Reshaping a helical minibinder against a jacalin-type lectin domain

The target was a jacalin-type lectin domain-containing protein from a Solirubrobacterales bacterium, and the sequence used may be a single domain of it. The site lay across a face of beta strands and the neighbouring loops.

Target sequence: MTLLATSFAIAARALYVHDEGRLRYIGSSGSLLREEGVATGTLPGQLQVHFFYSGASTTIKASFTIRGNGWSLSGEGRGTLNNPNSASPSFRGPMSITSGTGRYAHAHGKGELFGVFYRRRHYALTVQTLGQLHY

The starting design was a three-helix minibinder of 82 residues: MSELEEVRKLLTDLKKLIKSAFADDPDAADEIADRITRFILREFAEELEDSGDDNDDDVYEYLINRIRDWFGWIEDFGRRRR

Predicted starting complex, target first:
Amino acid sequence: MTLLATSFAIAARALYVHDEGRLRYIGSSGSLLREEGVATGTLPGQLQVHFFYSGASTTIKASFTIRGNGWSLSGEGRGTLNNPNSASPSFRGPMSITSGTGRYAHAHGKGELFGVFYRRRHYALTVQTLGQLHY
Amino acid sequence: MSELEEVRKLLTDLKKLIKSAFADDPDAADEIADRITRFILREFAEELEDSGDDNDDDVYEYLINRIRDWFGWIEDFGRRRR
């Protein structure tokens, strides 16, 4: 009895994650801003991010997808924009990984994101994520 | 330079904070601390190149404040895990 329960617990997978993303502005439509690029680090792949923001606040909401070979991970996050009128406004806040495919079909996770927009680089974006992924 | 010394001290302290946040997996802690440190140093070099010579003090103050934001980011992650 105990060995089976222990074996079940050992089969659960947990992974500390640090990812970096370097993204380019693709386009915008109303409150939607699209960025695409490459994620490197613990979960490397092609990265797509959609940002949504209200003109009434400095809150940014984001949805993202990372695609690797035979797998994907998707999630969402939010943050408050710091120094919004500067050349490189930044934001940080909570994020979660809510779905996946392939080996991450049952994945979930949570963490914190940190991002910087670079207005002088045609609205390029760098992001970092610290998190823990269960799959 | 006193500002450069402050940046170096803050980065050292940040690395310690990262290692503390991942203390239950020391190999992951070391790798993540190194990755974040390299990312930060690259971002600093790019910001210094973009700013030009006339605004060095302003750039260093900006970078110090950015590092404090990264402290908050790491602390938020540590808090969320508890």

Every structure and every effect on binding described here came from computation, not from an experiment. A script chose the changes and made each candidate from the best design so far, the incumbent. Residues belong to the binder unless marked as the target's.

Bearing R35->L/W70->F, the binder was predicted to bind much less strongly. On helix 2, R35 had rested against target H18 and G41, whereas leucine reached only the histidine. On helix 3, F70 kept the tryptophan's contact with target F114 and added target Q128. These modest differences did not explain so large a drop, and the starting design stayed.

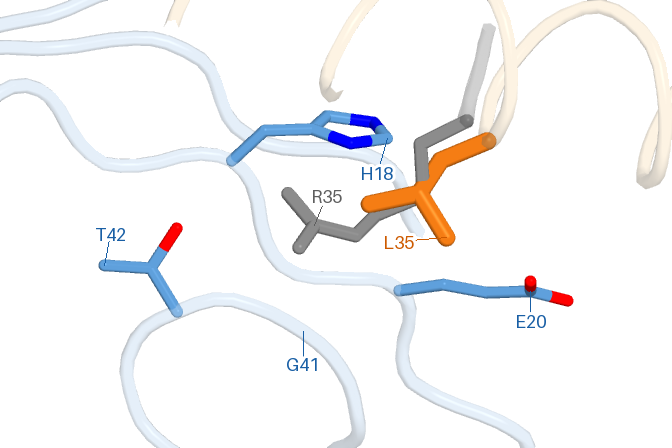
R35->L near target H18, E20 and G41, with the old side chain gray, the new one orange and target residues blue. Throughout, dashed lines are the polar contacts of just the one model drawn; the description keeps to bonds found in a majority of the models.

When I36->M/Y62->E/D69->Q was introduced, predicted binding improved. M36 on helix 2 kept target H18 but left target L130, and E62 on helix 3 gave up the tyrosine's hydrogen bonding to target S88. Q69, still against target F114, gained hydrogen bonds to target S90 and R92, which may have outweighed those losses. This candidate became the incumbent.

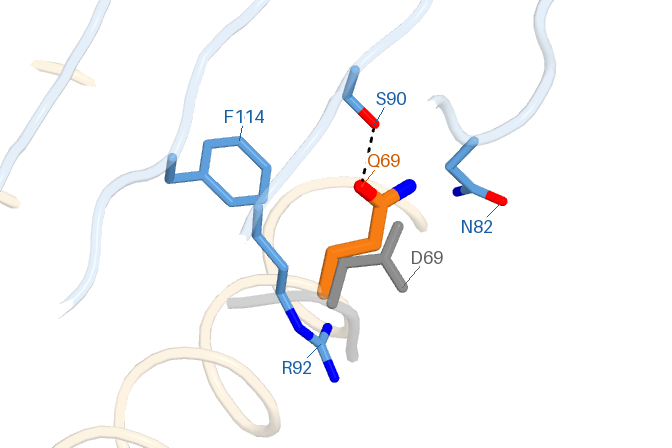
D69->Q beside target N82, S90, R92 and F114.

Once F22->R/R35->Q was made, the modelled interaction was badly undermined. F22 on helix 1 had covered target Y16 and L130, while R35 had hydrogen-bonded to target H18. No reliable bound arrangement emerged, so the cause was uncertain, though putting a charge against a hydrophobic patch was a plausible cost.

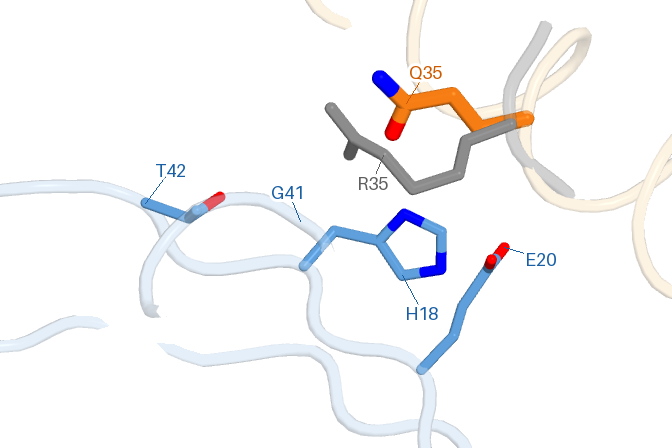
R35->Q with target H18, E20 and G41.

For this binder, D50->A/W70->R helped predicted binding. On helix 2, A50 traded the aspartate's salt bridge to target R121 for contact with target R120. R70 still lay against target F114 and now hydrogen-bonded to target Q128, a pairing suited to arginine's greasy stem and polar tip. E47 and E62 also gained salt bridges to the target's R120 and R121 loop. Both changes were carried forward.

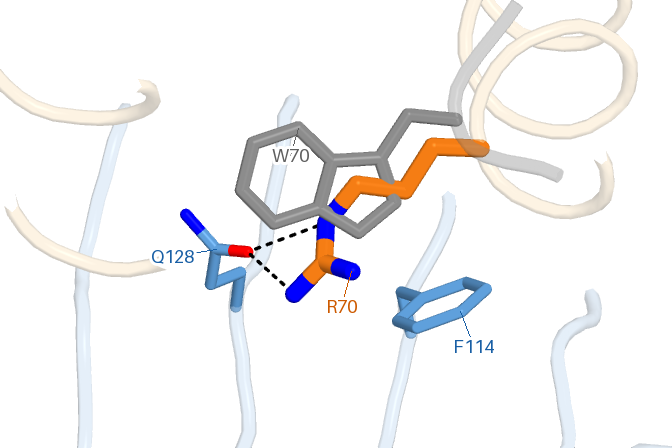
W70->R beside target F114 and Q128.

With D58->E/W73->M/I74->V on helix 3, the binder was expected to bind far less strongly. W73 had spread over target E112, L113, F114 and L130, while D58 and I74 had only grazed the target. The binder shifted, and none of the new residues held a lasting contact. No single change could be blamed.

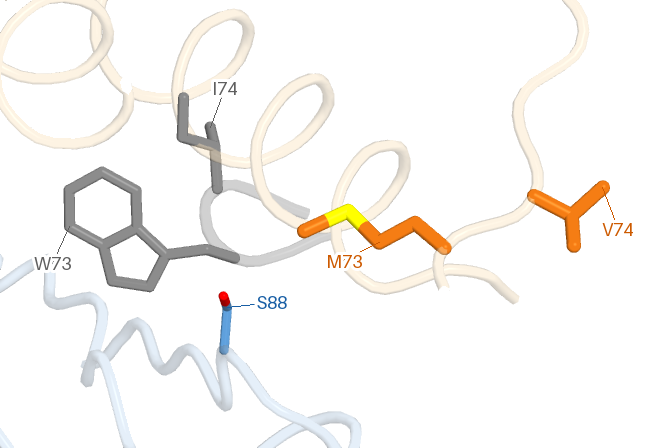
W73->M/I74->V with target S88, the old binder overlaid on the new pose.

When R42->K/V59->A/R70->K entered the incumbent, computed binding was greatly weakened. R42 on helix 2 had sat against target R22, V59 had brushed target R120, and R70 had engaged target F114 and Q128. These contacts vanished as the binder moved. Lysine preserved the charge, but perhaps not arginine's reach or hydrogen-bonding geometry.

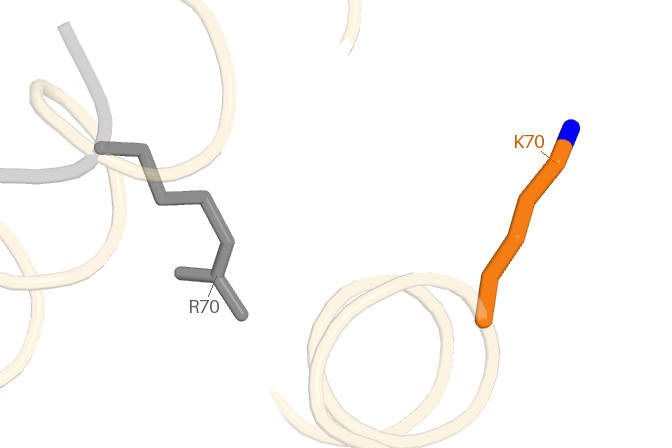
R70->K, with the old binder overlaid on the new pose.

Making S51->N/E62->Q/Q69->V severely undermined the predicted interaction. Position 51 on helix 2 stayed marginal. Q62 still hydrogen-bonded to target S88 but lost the salt bridge to target R120, and V69 kept target F114 without bonding to target R92. E47 lost its salt bridges too, suggesting that this polar network mattered.

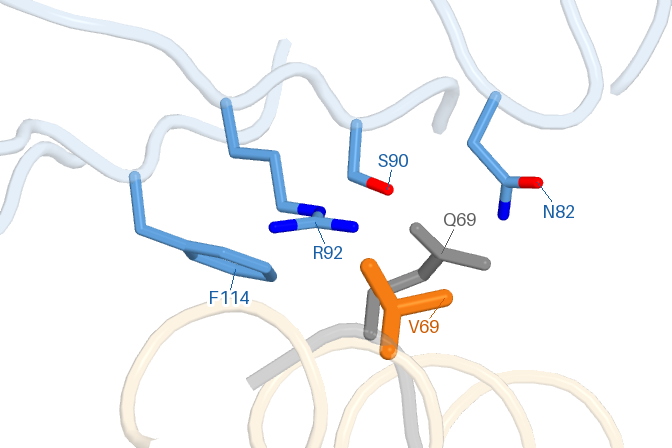
Q69->V among target N82, S90, R92 and F114.

The pair E47->Q/E62->Q strongly hindered modelled binding. Both glutamates had paired with target R120, and E47 with target R121 as well. In a shifted pose, Q47 hydrogen-bonded along the target's loops, while Q62 had no stable partner. Because glutamine is nearly glutamate's size, the lost negative charge was the likely cause.

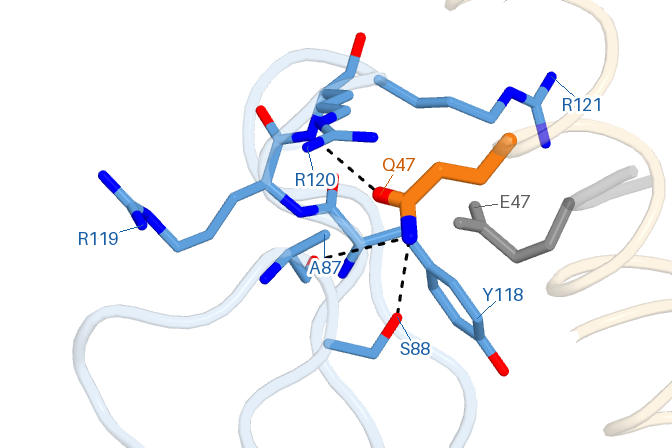
E47->Q near target A87, S88, Y118, R120 and R121.

Bearing R35->K/E62->K/R70->L, the binder was predicted to hold the target much more weakly. K35 lost the arginine's hydrogen bonding to target H18 and salt bridge to target E20. L70 kept target F114 but could not bond to target Q128. K62 lost hold of target S88 and R120, possibly repelled by that arginine.

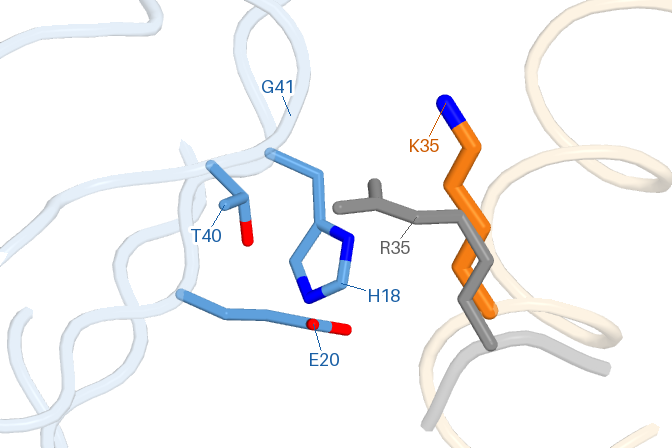
R35->K beside target H18, E20, T40 and G41.

When R66->H/W73->M/R80->S was introduced on helix 3, predicted binding fell sharply. R66 had hydrogen-bonded to target S88, W73 had covered the patch around target F114, and R80 had formed a salt bridge with target E112. The candidate could not be placed with confidence, leaving no new contacts to explain the result.

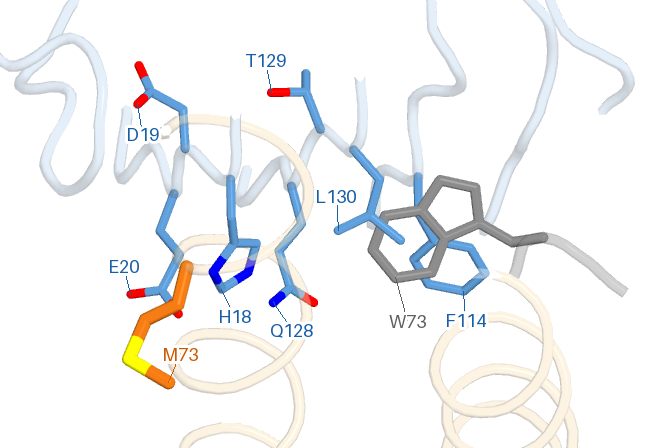
W73->M near target F114, Q128 and L130, the candidate overlaid on the earlier design's pose.

Once F39->Y/G72->S was made, the computed interaction was much poorer. On helix 2, Y39 touched target E20, T126 and Q128 just as phenylalanine had, and S72 on helix 3 gained a hydrogen bond to target R92. Elsewhere, E47 lost its salt bridge to target R120. Burying the tyrosine hydroxyl may have been costly, but the contacts gave no clear answer.

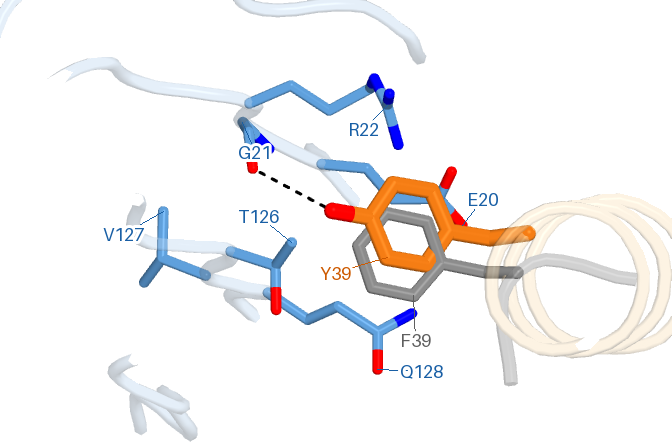
F39->Y against target E20, R22, T126 and Q128.

For this binder, D24->V/R66->S greatly hindered predicted binding. D24, in a loop, had hydrogen-bonded to target Y16, and R66 had reached target S88, V116 and Y118. No dependable pose was found. Valine's side chain cannot hydrogen-bond and serine is short, so either change might have removed a support.

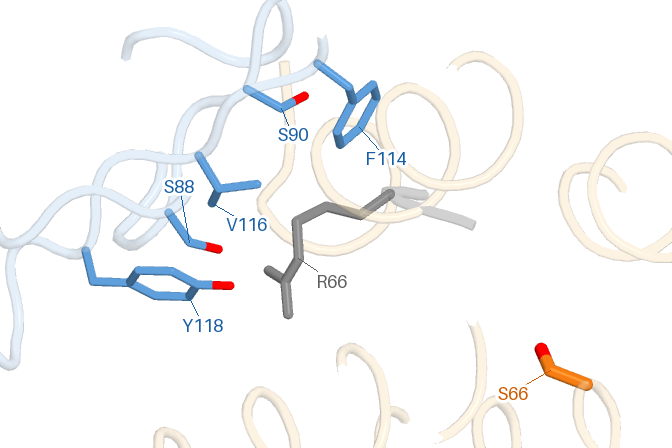
R66->S near target S88, V116 and Y118, the candidate overlaid on the earlier design's pose.

Carrying R66->H/G72->E/W73->M, the binder was predicted to bind more strongly. H66 kept target S88 and V116 and picked up target F114. Where glycine had hardly met target R92, E72 formed a salt bridge. M73 lost the tryptophan's hydrogen bond to the target's E112 backbone but still covered target L113, F114 and L130. The same histidine and methionine had fared badly alongside R80->S, suggesting that gaining E72, keeping R80, or both made the difference. This candidate became the incumbent.

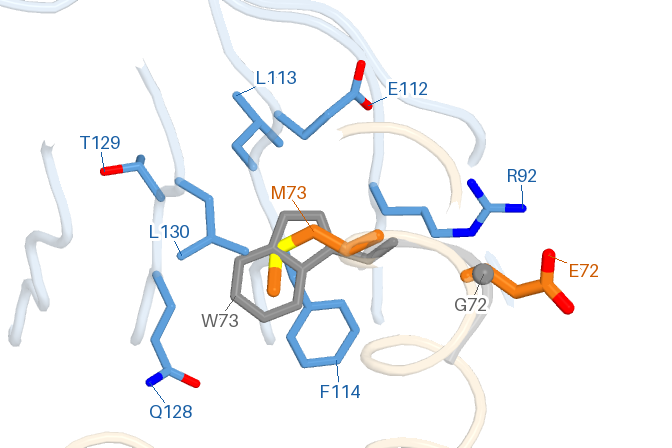
G72->E/W73->M with target R92, E112, L113, F114 and L130.

When I32->L/E46->R/A50->G was introduced on helix 2, modelled binding weakened. L32 retained contact with target H18 and L130, while G50 lost most of alanine's contact with target R120 and R121. E46 had formed salt bridges with target R22 and R121, so an arginine there probably replaced attraction with repulsion.

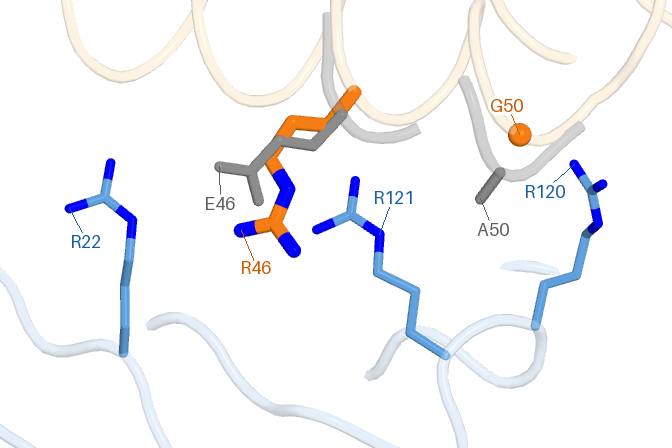
E46->R/A50->G beside target R22, R120 and R121.

Once S51->D/R70->E was made, the predicted interaction was undermined. D51 turned simple contact with target R120 into a salt bridge, and E70 engaged target F114 and Q128 as arginine had. These local contacts did not explain the decline, although R35 lost its salt bridge to target E20 and its hydrogen bond to target T40.

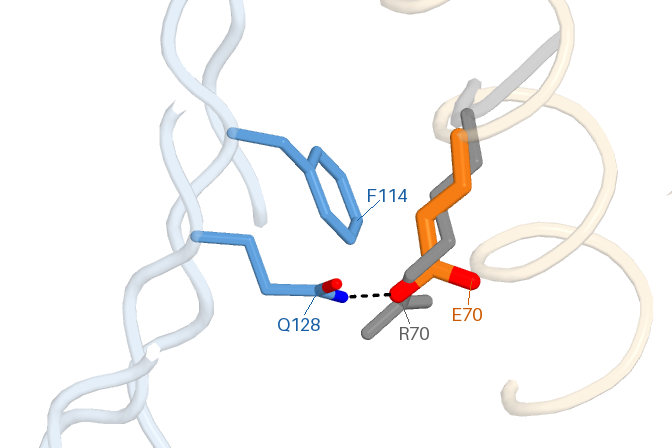
R70->E next to target F114 and Q128.

The combination I32->M/E72->K/M73->K severely hindered computed binding. I32 had lain against target H18 and L130, E72 against target R92, and M73 on the hydrophobic patch. No trustworthy pose resulted. Plausibly, K72 repelled the target arginine and K73 put a charge where a nonpolar side chain fitted better.

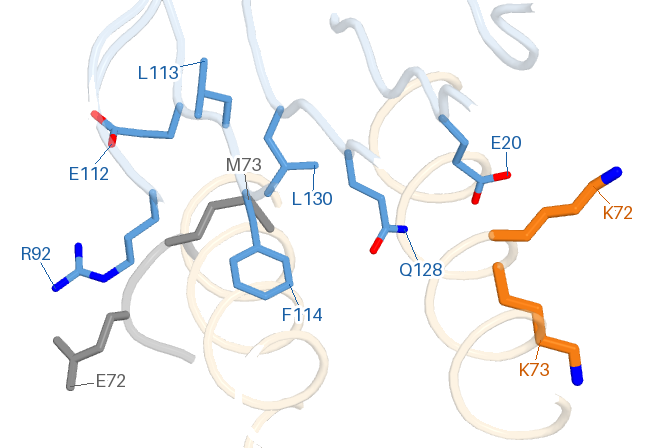
E72->K/M73->K near target R92, E112, F114 and L130, the candidate overlaid on the earlier design's pose.

The best design overall carried I36->M/D50->A/Y62->E/R66->H/D69->Q/W70->R/G72->E/W73->M. It was predicted to bind far better than the start, with a confidently modelled interface.

Final sequence: MSELEEVRKLLTDLKKLIKSAFADDPDAADEIADRMTRFILREFAEELEASGDDNDDDVYEELINHIRQRFEMIEDFGRRRR

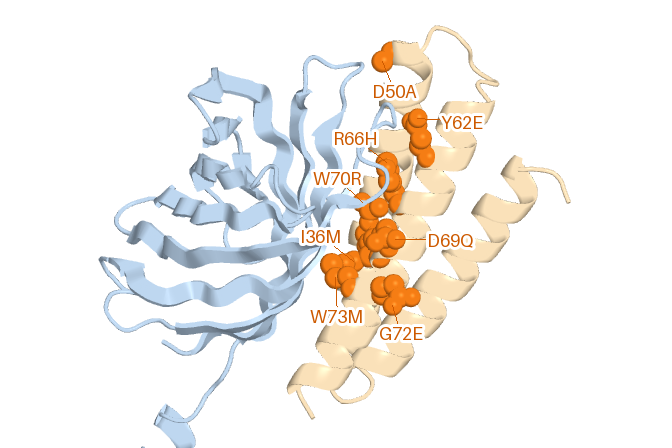
The final complex, with the target pale blue, the binder pale orange and side chains that differ from the start as orange spheres.

Against this target, the predictions favored a nonpolar centre with matched charges around it. F22, I32, M73, I74 and F77 gathered around target L130, while F39 lay over target T126 and Q128. Around target F114, the favored side chains could both pack and hydrogen-bond, as H66, Q69 and R70 did. Glutamates at 43, 46, 47 and 62 faced the target's R22, R120 and R121 cluster, and E72 and D76 faced target R92. R35 and R80 answered target E20 and E112, and D24 and R81 hydrogen-bonded to target Y16.

The predictions disfavored candidates that neutralized or reversed the glutamates at 46, 47, 62 or 72, replaced R35, F39 or R70, or put a charge at 22 or 73. Since changes always came in groups, these were patterns rather than isolated effects. Neither bulk nor extra acid was a rule in itself, as improved candidates shed W70, W73 and D50. The favored binder kept the target's hydrophobic patch covered and held glutamates within reach of its arginines.